A phenylalanine on a beta strand, with other aromatic and aliphatic side chains nearby and lysines and an arginine around them, marks this site on a RelE family toxin of a type II toxin-antitoxin system from Shewanella. The binder is a nanobody, numbered sequentially along its chain.

Target sequence: MALSVNWSNSARRQLKAIDTKFKSAILADIDLLSNKQTTGLDICKMMKAKDTFRIRVGDYRIVFVYTRTEPKAIYIEAIGSRGDVYK

Starting nanobody: QVQLVESGGGLVQAGGSLRLSCAASGRTFDIYYMGWFRQAPGKEREFVAVVDIDLGGTDYAHSVKGRFTISRDNAKNTVYLQMNSLKPEDTAVYYCAVRASGDDGSSYWYWGQGTQVTVSS

Predicted starting complex, target first:
Amino acid sequence: MALSVNWSNSARRQLKAIDTKFKSAILADIDLLSNKQTTGLDICKMMKAKDTFRIRVGDYRIVFVYTRTEPKAIYIEAIGSRGDVYK
Amino acid sequence: QVQLVESGGGLVQAGGSLRLSCAASGRTFDIYYMGWFRQAPGKEREFVAVVDIDLGGTDYAHSVKGRFTISRDNAKNTVYLQMNSLKPEDTAVYYCAVRASGDDGSSYWYWGQGTQVTVSS
Repeated sequence: MALSVNWSNSARRQLKAIDTKFKSAILADIDLLSNKQTTGLDICKMMKAKDTFRIRVGDYRIVFVYTRTEPKAIYIEAIGSRGDVYK
Repeated sequence: QVQLVESGGGLVQAGGSLRLSCAASGRTFDIYYMGWFRQAPGKEREFVAVVDIDLGGTDYAHSVKGRFTISRDNAKNTVYLQMNSLKPEDTAVYYCAVRASGDDGSSYWYWGQGTQVTVSS
């Protein structure tokens, strides 16, 4: 069963600002995540935050929170590039 | 309660490799994460690696990233730690650990007995 995917307002704006080529790759990986097809995904668990993960897609990082109790869901919190370390 | 059985420790020369295994049994529902911690003589137990059971996301201590790889077999409730390019500093007792729900609904770390890894010069 596919996971529902919800987006923060910030993540929606960040996605819209990304070039179409990279946007397509990001959305494809989120689709794989929502179907729990994670074998090929570069997912990191962020140990300092509850059920928070990061996917690497090229130079982009997608931060999401996973609700592991029913109904299970993914909340896309933020999208940023490696260059965002100056923030 | 979950029960953890570790294996694969031993003596190895620097630059060598070892693979640790940990199988979880007993009450295995509601396991969130499986992983490894280690404790060297005179030091506190430190985080090594973890994998999320549902999504497969991983994390590593900085000191082992690029050298160690955690993997899982959810059908067997088993986690593996492939340790490559071992250094004397990696000498420690390695503990399998799981993060799971307790009877009170809170989440807790549960620990194995530990397996000794010794890396000689």

The structures and binding outcomes below all come from computation, and none has been measured. That phenylalanine is the target's F53, and the nanobody meets it through CDR2. Each variant is built on and compared with the reference, meaning the best design so far.

The first variant has Y to Q at position 32, D to Y at 52 and G to M at 56. The binder's Y32 rests on the target's R68, D52 lies against F53 and forms a salt bridge with R68, and G56 has no lasting contact. Predicted binding is much weaker, with no reliable pose. Losing the salt bridge may contribute, but the three replacements cannot be separated.

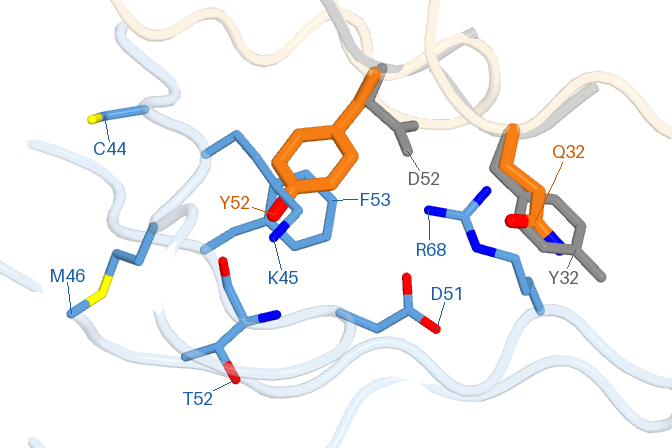
D to Y at 52 and Y to Q at 32, overlaid on the reference pose near the target's D51, F53 and R68, with old side chains gray, new ones orange and target residues blue. These views use one predicted model apiece and draw its polar contacts as dashes; some don't hold up in repeat predictions, and the text doesn't count them.

D to Y at position 52 next comes with G to D at 57 and T to S at 58. The binder's G57 grazes the target's I43 and K45, and T58 pairs with both through backbone hydrogen bonds. This variant comes out far behind in the prediction and cannot be placed confidently. It again gives up the acid facing R68, and may also crowd the backbone pairing.

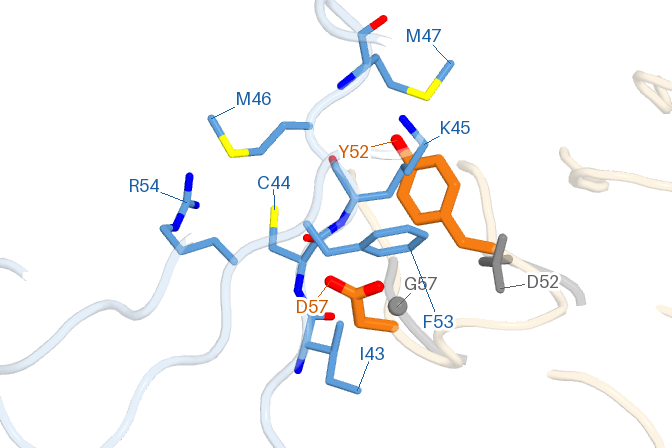
D to Y at 52 and G to D at 57, overlaid on the reference pose near the target's I43, K45 and F53.

Another variant makes L to I at position 55, G to T at 57 and D to T at 59. The binder's L55 nestles among the target's L33, F53, F64 and Y66, its backbone bonding to T38, while D59 lies on K45 and M47. Predicted affinity is far lower, and the pose is uncertain. All three new side chains branch close to the backbone, which could strain the loop.

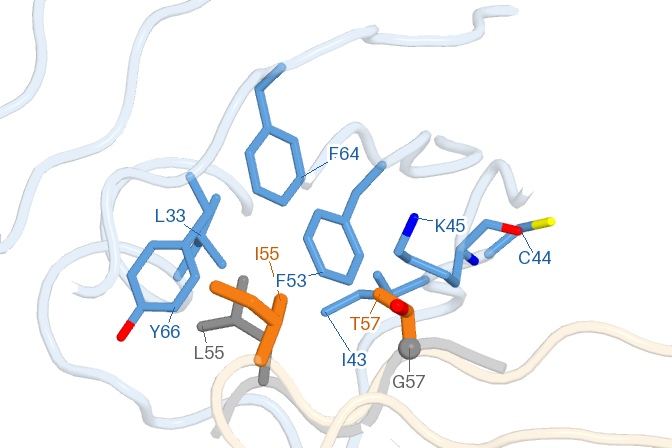
L to I at 55 and G to T at 57, overlaid on the reference pose near the target's I43, F53, F64 and Y66.

T to Q at position 58, alone, alters the residue paired with the target's I43 and K45. The replacement is predicted to be harmless, with no clear gain, and is not kept. Q58 retains only the bond to K45. A contact made through the backbone probably depends little on the side chain.

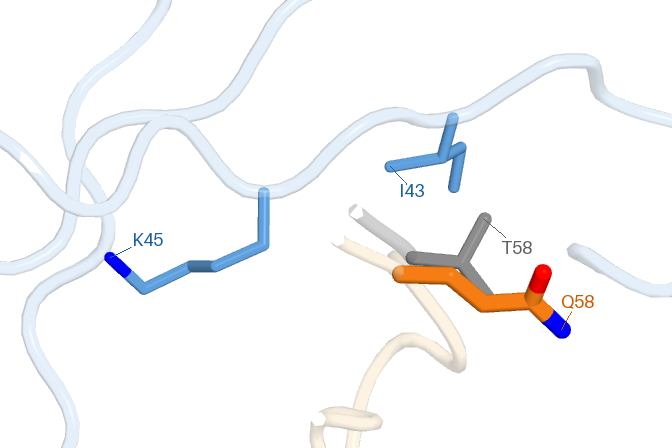
T to Q at 58, with the target's I43 and K45.

Y to E at position 32 exchanges the ring resting on the target's R68 for an acid. Predicted binding is stronger, and this becomes the reference. E32 still lies against R68, without a salt bridge, and comes near the like charge of the target's D51. General attraction to this basic surface may outweigh that repulsion.

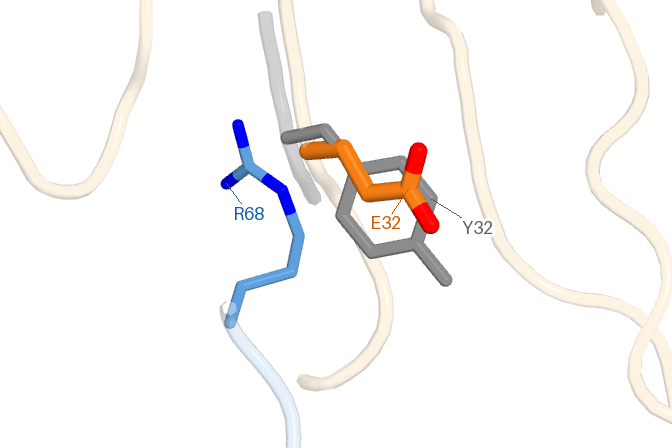
Y to E at 32, with the target's R68.

E to D at position 32, L to F at 55 and D to S at 59 together alter the contacts with the target's R68, its aromatic cluster, and K45 and M47. The set is predicted to be very harmful, leaving no dependable pose. A rigid ring may fit the cluster poorly, or the shorter acid may fall short of R68.

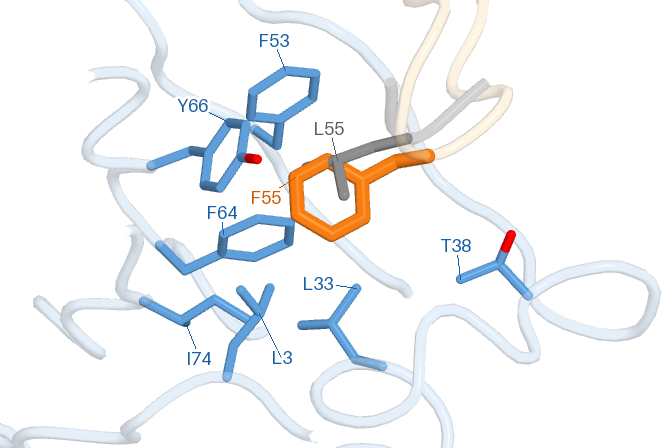
L to F at 55, with the target's L33, F53, F64 and Y66.

Y to E at position 33 is combined with L to M at 55 and D to S at 59. The binder's Y33 lies on the target's K45 and hydrogen-bonds to it and D51, L55 sits among the aromatics, and D59 touches K45 and M47. The variant comes out ahead in the prediction, and all three replacements are carried forward.

E33 forms a salt bridge with K45, M55 keeps the aromatic contacts without the bond to T38, and S59 keeps M47. The binder's R99 now pairs with D51, despite nearing K45 and R68, while its D54 loses a bridge to R68. The new charge pairs and methionine's flexibility are plausible reasons, though no replacement is isolated.

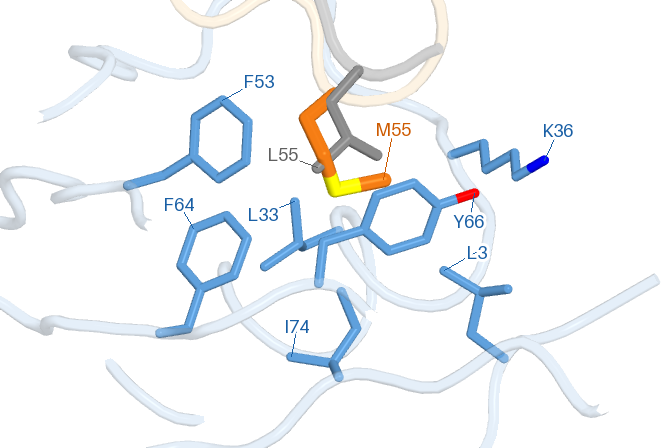
L to M at 55, with the target's L33, F53, F64 and Y66.

E to A at position 32, M to Y at 55 and S to T at 59 change the residues touching the target's R68, aromatic cluster and M47, respectively. Predicted affinity drops sharply, and no pose is trustworthy. Another ring at 55 is a suspect, as is the missing charge at 32.

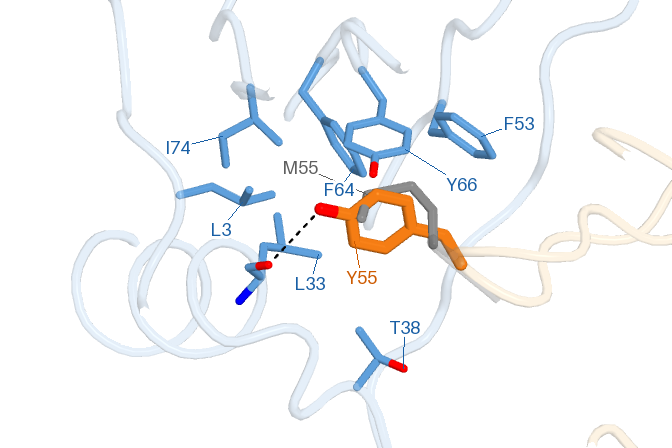
M to Y at 55, with the target's L33, F53, F64 and Y66.

D to Y at position 52 returns with G to T at 57 and T to N at 58. The binder's D52 bridges to the target's R68, G57 skims I43, C44, K45 and F53, and T58 supplies the backbone pairing. Modelled binding is much weaker, with no settled placement. Tyrosine cannot make the salt bridge, and threonine may need more room than glycine leaves.

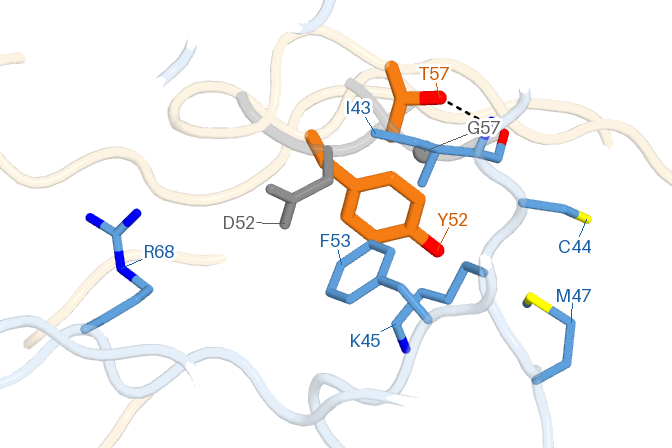
D to Y at 52 and G to T at 57, with the target's I43, K45, F53 and R68.

E to D at position 32, D to A at 52 and G to Y at 57 alter two acids touching the target's R68 and the glycine beside its strand. The prediction puts this variant far behind, without a convincing pose. Alanine drops the charge at 52 without adding bulk, but the large ring at 57 could be equally responsible.

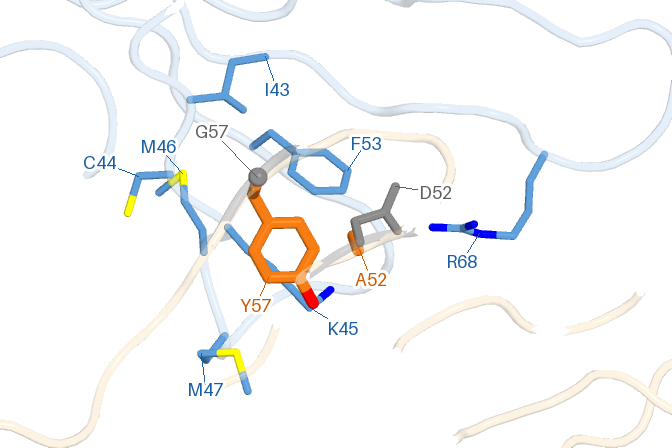
G to Y at 57 and D to A at 52, overlaid on the reference pose near the target's I43, K45, F53 and R68.

D to L at position 52, G to L at 56 and T to D at 58 affect the bridge to the target's R68, a faint contact with I43, and the backbone pairing. Predicted binding is far weaker, and the placement is unresolved. Leucine might suit F53 but cannot balance R68, and the loop may need glycine's flexibility at 56.

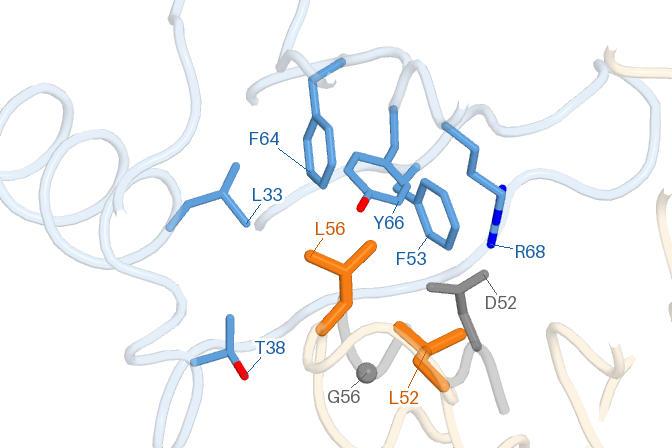
D to L at 52 and G to L at 56, with the target's F53, Y66 and R68.

D to P at position 54 replaces an acid that, in this reference, bridges to the target's K36 and K72, lies against Y66 and hydrogen-bonds to it. Predicted affinity is much lower. P54 keeps only the packing on Y66, and new hydrogen bonds to T38 from the binder's M55 backbone and R72 do not compensate. The lost polar contacts are the likely cause, perhaps along with proline's stiffness.

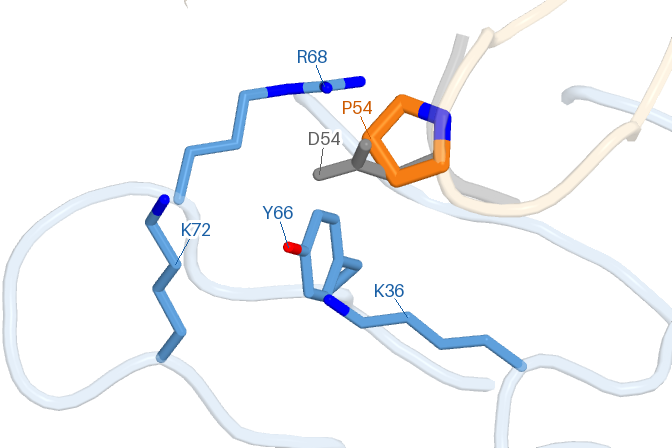
D to P at 54, with the target's K36, Y66, R68 and K72.

V to I at position 50 enlarges a side chain resting on the target's M47. The prediction is about level, so valine stays. I50 makes the same contact and the binder's E33 adds packing on K45, suggesting that the extra carbon fits but offers little.

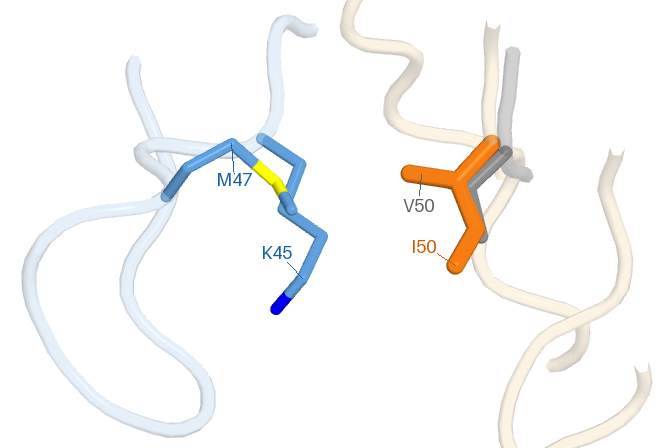
V to I at 50, with the target's K45 and M47.

M to R at position 55 puts a charge on the residue lying among the target's F53, F64 and Y66. This single replacement is predicted to be very harmful, and no reliable pose remains. Arginine is probably costly to bury in a hydrophobic patch bordered by positive charges.

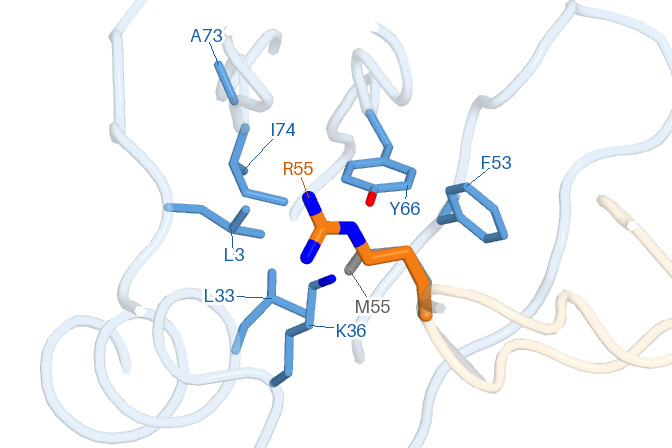
M to R at 55, overlaid on the reference pose near the target's L33, K36, F53 and Y66.

E to D at position 32, E to R at 33 and G to A at 56 change the binder's contact with the target's R68, its bridge to K45 and its light touch on I43. The variant falls far behind in the prediction, with its position on the target unclear. Repulsion between R33 and K45 is a reasonable explanation, although the other replacements may share the cost.

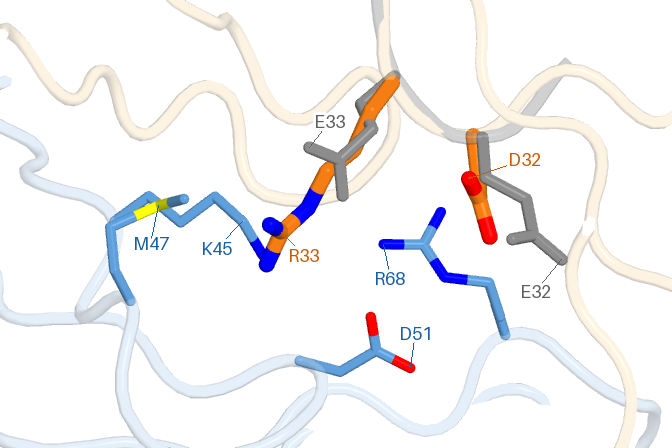
E to R at 33 and E to D at 32, overlaid on the reference pose near the target's K45, D51 and R68.

T to Q at position 58 reappears with D to E at 103 and W to Y at 109. The binder's T58 pairs with the target's I43 and K45, while neither CDR3 residue holds a contact in this reference. Predicted affinity is higher, and all three replacements are kept. Q58 preserves both backbone bonds, and E103 and Y109 have no lasting contact either. The binder's R72 gains a hydrogen bond to T38, while D54 loses its bridge to K72. These contacts do not clearly explain the gain, and Q58 alone was neutral in the starting design.

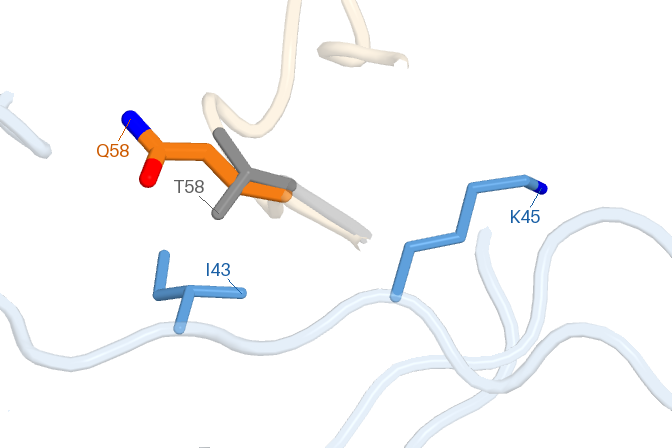
T to Q at 58, with the target's I43 and K45.

This design is the best overall. Its predicted binding is much stronger than that of the starting nanobody, with moderate confidence in the modelled interface.

Final sequence: QVQLVESGGGLVQAGGSLRLSCAASGRTFDIEEMGWFRQAPGKEREFVAVVDIDMGGQSYAHSVKGRFTISRDNAKNTVYLQMNSLKPEDTAVYYCAVRASGEDGSSYYYWGQGTQVTVSS

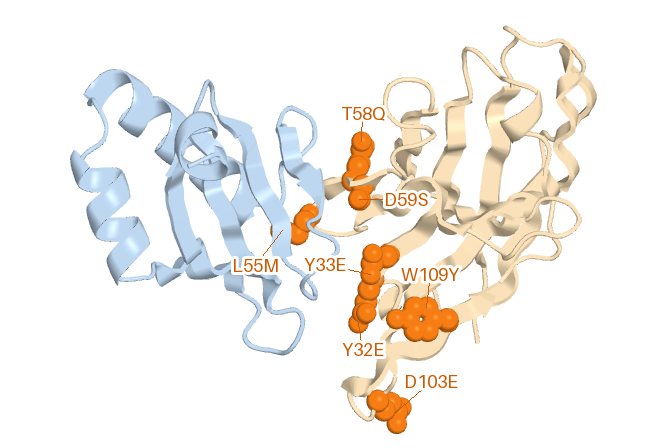
The whole final complex, with the target pale blue, the binder pale orange and side chains that differ from the start as orange spheres.

Against this target, the predictions favor a hydrophobic anchor surrounded by acids. Binder position 55 suits methionine or leucine, lying among the target's L33, F53, F64 and Y66. Aspartates at 52 and 54 meet R68 and K36, with 54 also bonding to Y66, and glutamates at 32 and 33 face R68 and K45. The binder's R99 answers the target's D51. Position 58 works through backbone pairing with I43 and K45 and accepts threonine or glutamine, while valine or isoleucine at 50 covers M47.

The clearest things to avoid are arginine at 55 and proline at 54, each predicted to be very harmful alone. The predictions also disfavor rings at 55, arginine at 33, aspartate at 32, losing the acid at 52 and replacing the glycines at 56 and 57, though those changes appear only in combination with others.